# Mutating a nanobody against a winged helix transcriptional regulator

The target is a two component transcriptional regulator of the winged helix family, from the Parcubacteria group.

Target sequence: MDKVFVIENDINIAHPLEANLSLNGFNSFIFADGEADEIIQKIISYDPQYIIADLVLPKTNGLELIERIKLNTELTELPVFIFTRVENPLIKSKCLQIGADYYFSSAEISLTDFIEKFKKIIINRKKNNSIC

Starting nanobody, numbered sequentially along the chain: QVKLEESGGGSVQAGGSLRLSCAASGHTSGIISTGWFRQVPGKEREGVARIGALFGSTWYADSVRDRFTISQDNAKNTVYLQMNSLKLEDTAIYYCTLIRKQEENPNSASYVWGQGTQVTVSS

All structures and outcomes here are computed predictions, untested by experiment.

## Round 1: I31L, I32R, A53G, S57G

With I31L, I32R, A53G and S57G in place, predicted binding falls. The binder's new L31 and R32, in CDR1, gain hydrogen bonds to target Q97, while position 53 still only grazes target E67. In CDR2, glycine at 57 keeps the backbone bond to E67 but gives up serine's side-chain bond and its packing against target E67 and R68. That loss may outweigh the gains, and the starting design remains the parent sequence.

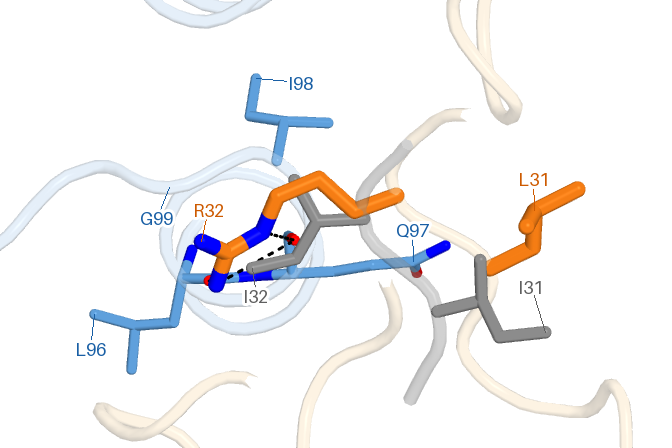
I32R and I31L beside target L96 to G99, with old side chains gray, new ones orange and target residues blue. Here and below, any dashes link polar atoms that lie close in one sampled model; the text counts only contacts that most of the models share.

## Round 2: I32S, S33D, I51P, S57T

In this binder, I32S, S33D, I51P and S57T sharply reduce predicted binding. No reliable complex emerges, so the cause is uncertain. Serine may lose the packing of binder I32 against target I98 and G99, aspartate puts a charge near target L71, and proline could distort CDR2.

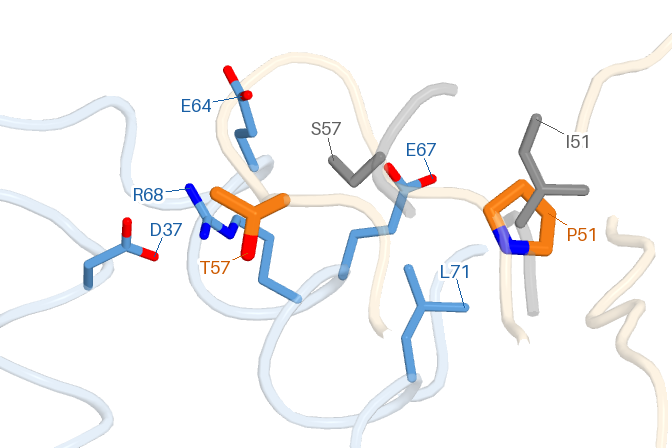
S57T and I51P overlaid on the parent pose, near target E67, R68 and L71.

## Round 3: L54V, N107H

Predicted binding by the L54V/N107H variant surpasses that of the parent sequence. Valine keeps leucine's backbone bond to target E67 and its packing with K94 and I98, and adds Q97. In CDR3, N107 only brushes target D101, whereas histidine bonds to that residue's backbone and rests against target Y102, a reasonable partner for a ring. Binder G56 also gains a backbone bond to E67. Either mutation could be responsible, and both carry forward.

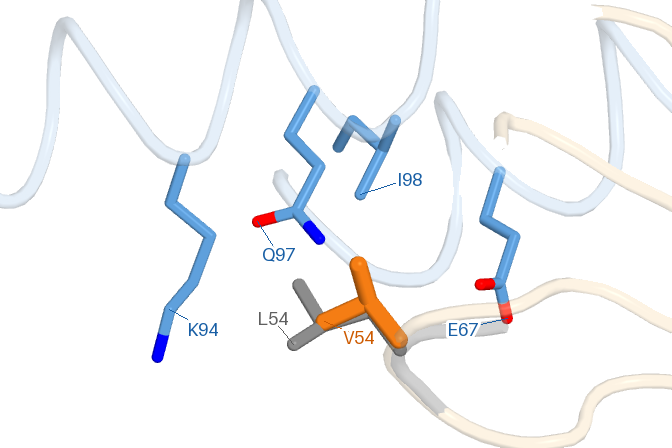
L54V among target E67, K94, Q97 and I98.

## Round 4: F55L

If the binder takes on F55L, its engagement with the target is predicted to be enhanced. Both side chains sit against target L63, E64, E67 and I98, with the same backbone bond to E67, so the contacts alone don't explain the gain. The smaller, more flexible leucine may fit better between these helical residues. F55L joins the parent sequence.

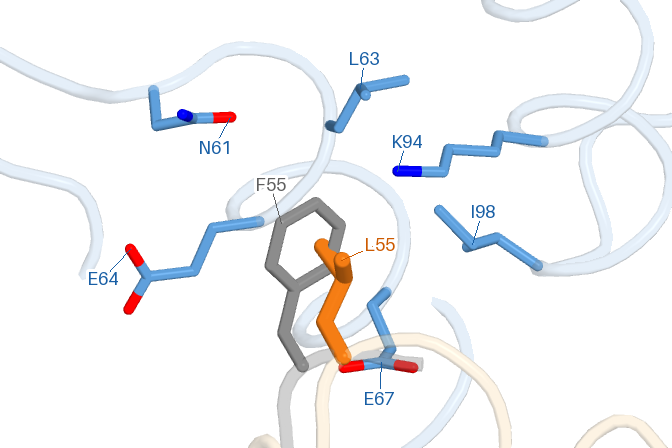
F55L beside target L63, E64, E67 and I98.

## Round 5: L55N, S57N

With L55N and S57N in place, predicted binding falls steeply, and the nanobody cannot be placed with confidence. Polar asparagine is probably a poor substitute for leucine against target L63 and I98. At binder position 57, it may also be too long to reproduce serine's hydrogen bond to target E67.

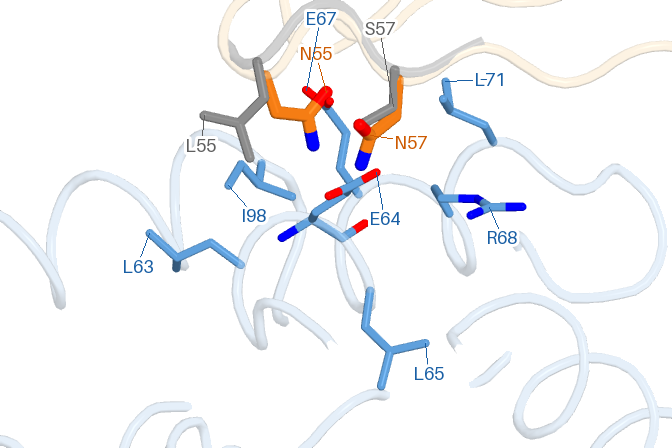
L55N and S57N overlaid on the parent pose, near target L63, E67, R68 and I98.

## Round 6: S33T

In this binder, S33T does not appreciably alter predicted binding. Threonine, with its extra methyl group, turns a glancing contact with target L71 into real packing, and binder R50 picks up target T73. The added contact brings no clear benefit, so S33 stays.

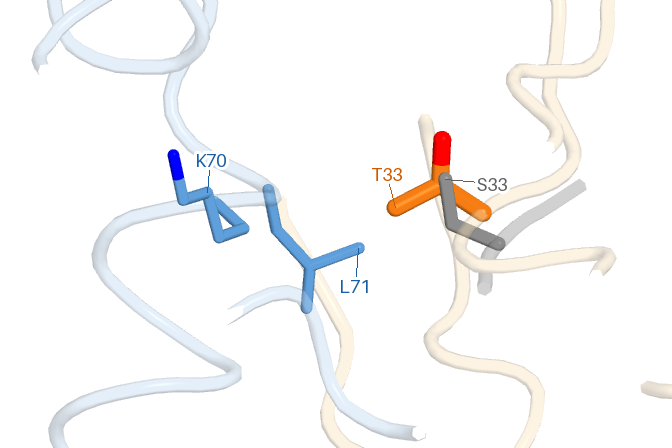
S33T next to target K70 and L71.

## Round 7: R50V, L55Y

Predicted binding by the R50V/L55Y variant trails far behind that of the parent sequence, with no dependable pose to inspect. Binder R50 normally hydrogen bonds to target T76 and the backbone of L71, which a valine side chain cannot do. Tyrosine may also crowd the site around target L63 and I98, but the two effects can't be separated.

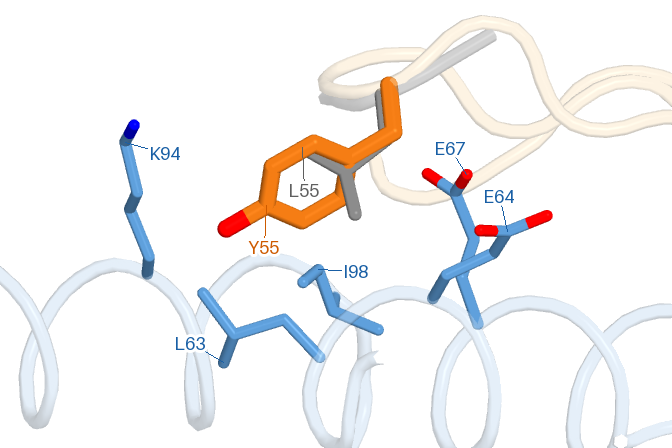
L55Y overlaid on the parent pose, near target L63, E64, E67 and I98.

## Round 8: I32L, V54W

If the binder takes on I32L and V54W, its engagement is expected to be impaired. Leucine at 32 keeps the contact with target G99. Tryptophan gains a bond to the backbone of target Q97 but loses K94, and binder H107 gains a backbone bond to target R125. Meanwhile, binder R50 loses its bonds to target L71 and T76, which suggests that accommodating the large ring disturbs the interface elsewhere.

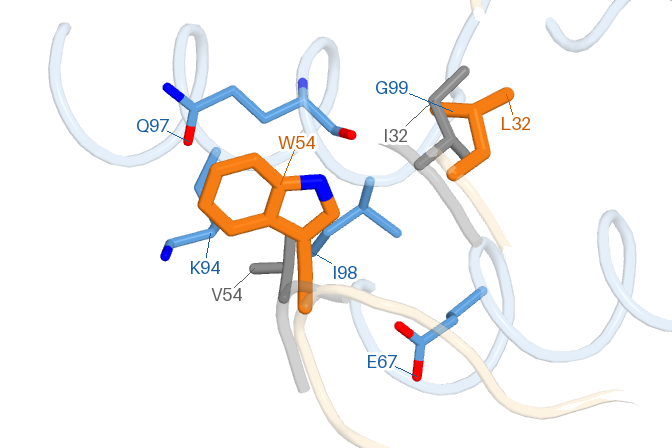
V54W and I32L beside target K94, Q97, I98 and G99.

## Round 9: G30Q, I99L

With G30Q and I99L in place, predicted binding stays about level. Binder position 30 makes no lasting contact either way, and leucine at 99 skims target T76 just as isoleucine does. Binder R50 again picks up target T73 without evident benefit. Neither mutation is kept.

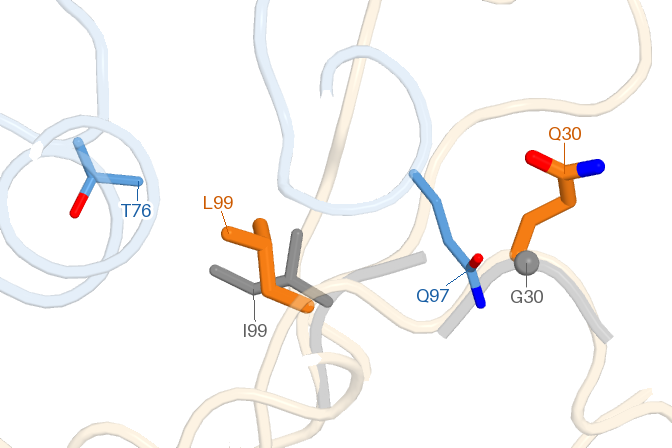
I99L and G30Q with target T76 and Q97.

## Round 10: A53R, I99R, S108F, S110Y

In this binder, A53R, I99R, S108F and S110Y together boost predicted binding. Where isoleucine hardly reaches target T76, the longer, positively charged R99 lies against it and forms a salt bridge with target E77. F108 settles against target R125, giving a flat aromatic surface where serine has no steady contact.

Binder R53 still only grazes target E67, Y110 makes no lasting contact, and K101 loses its bond to the backbone of target A100. R99 and F108 therefore look like the main contributors, though neither is tested alone. All four mutations carry forward.

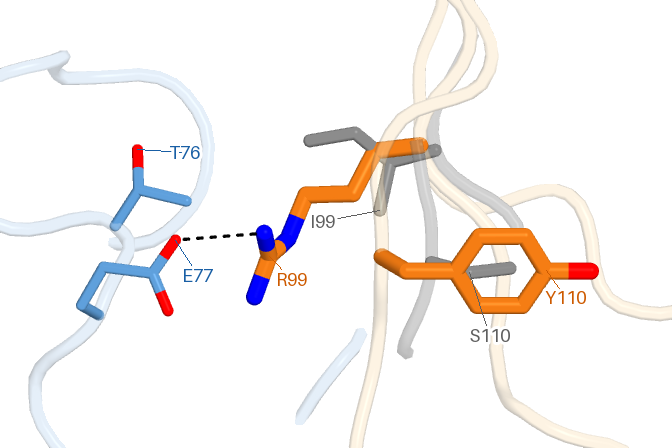
I99R and S110Y with target T76 and E77.

## Round 11: V54L, L55F, F108A, Y111V

Predicted binding by the V54L/L55F/F108A/Y111V variant trails that of the parent sequence. The CDR2 reversions keep the same partners, although L55F undoes the gain of round 4. Alanine at 108 loses target R125, and valine at 111 loses light contact with target T76 and E77. Binder R99 also ends up near target K70, where the like charges may repel. Extra packing by binder I32 and K101 apparently fails to compensate.

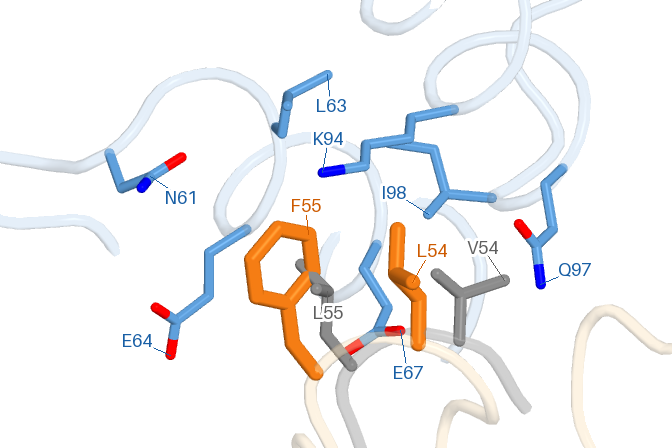
L55F and V54L among target L63, E67, K94 and I98.

## Round 12: S57T, H107R, F108Y, Y111E

If the binder takes on S57T, H107R, F108Y and Y111E, its engagement is predicted to be impaired. Threonine preserves the hydrogen bonds to target E67 and touches E64 and R68, so the trouble may lie in CDR3. There, R107 keeps target D101 and Y102 but loses the backbone bond to R125. Binder Y108 only skims target R125 and N128, and E111 loses tyrosine's light contact with target T76 and E77, perhaps through repulsion from the latter.

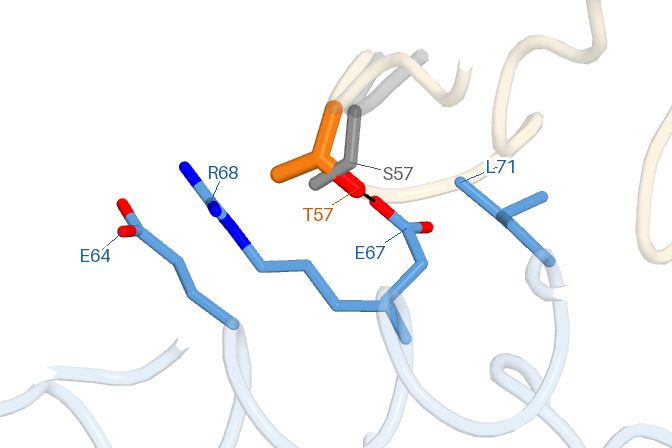
S57T beside target E64, E67, R68 and L71.

## Round 13: I51L, S57Q, R99S, F108I

With I51L, S57Q, R99S and F108I in place, predicted binding falls sharply. The nanobody shifts, and none of the new residues holds a steady contact. Gone are position 57's bonds to target E67, the salt bridge to E77 and the aromatic packing against R125. Binder I32, R50 and V54 lose contacts too, plausibly because several anchors disappear at once.

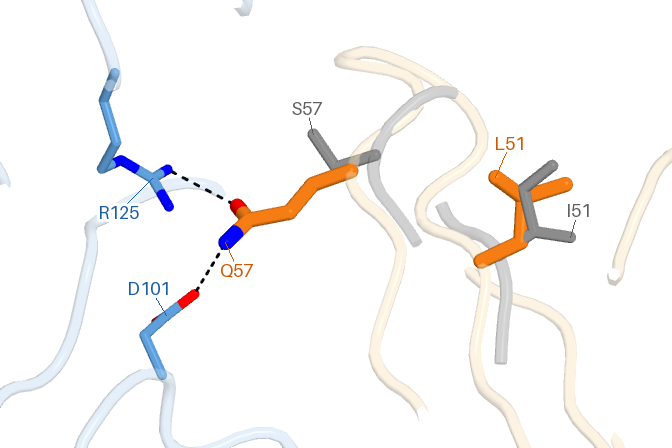
S57Q and I51L with target D101 and R125, the old binder overlaid on the new pose.

## Round 14: I32H, K101W

In this binder, I32H and K101W greatly reduce predicted binding. Histidine trades target G99 for packing with K70 and I98 and a bond to the I98 backbone. Tryptophan rests against G99 but loses lysine's bond to the backbone of target L96. As in round 8, binder R50 loses its bonds to target L71 and T76, so added bulk may again be disturbing the fit.

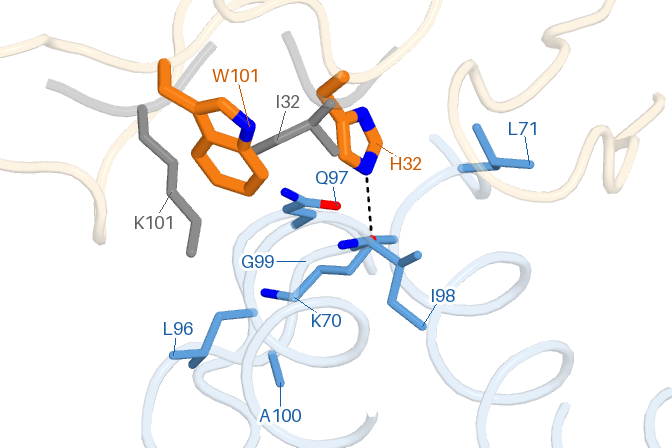
I32H and K101W near target K70, L96, I98 and G99.

## Round 15: L55R, K101D

Predicted binding by the L55R/K101D variant falls far short of that of the parent sequence, and no trustworthy pose results. Although target E64 and E67 are acidic, arginine at 55 would also face the hydrophobic L63 and I98. Aspartate at 101 cannot replace lysine as a hydrogen bond donor to the backbone of target L96. Either could account for the drop.

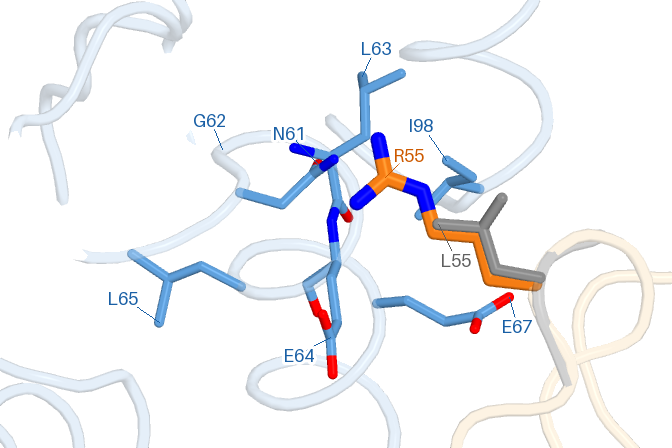
L55R overlaid on the parent pose, near target L63, E64, E67 and I98.

## The final design and what the target wants

The best design comes from round 10. It carries A53R, L54V, F55L, I99R, N107H, S108F and S110Y, has a confidently modelled interface, and is predicted to bind far better than the start.

Final sequence: QVKLEESGGGSVQAGGSLRLSCAASGHTSGIISTGWFRQVPGKEREGVARIGRVLGSTWYADSVRDRFTISQDNAKNTVYLQMNSLKLEDTAIYYCTLRRKQEENPHFAYYVWGQGTQVTVSS

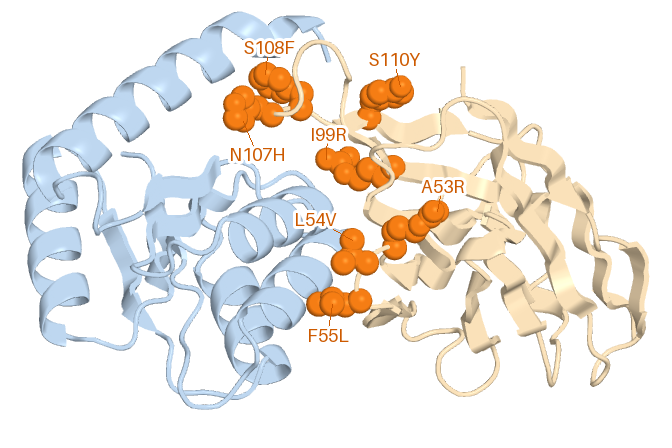
The final complex, with the target pale blue, the binder pale orange and side chains that differ from the start as orange spheres.

The predictions favor a CDR2 whose backbone, from 54 to 57, hydrogen bonds to target E67, helped by the small hydroxyl side chain of S57. Modest aliphatic side chains at 54 and 55 suit the patch around target I98, and leucine at 55 is the only gain shown by a single mutation. Nearby, binder R50 donates hydrogen bonds to target L71 and T76, and I32 covers target G99. The binder's aromatic W59 and framework F37 meet the loop around target T73, though neither is varied.

In CDR3, the predictions favor long, basic side chains at 99 and 101, reaching target E77 and the L96 backbone respectively. They also favor histidine at 107 against target D101 and Y102, and phenylalanine at 108 against target R125.

They disfavor polar or charged residues at 55, tryptophan at 54 or 101, and giving up the binder's R50, S57 hydroxyl or F108 ring, although each warning rests on combined mutations. New contacts offer no assurance of better predicted binding, particularly when they come at the expense of R50's hydrogen bonds.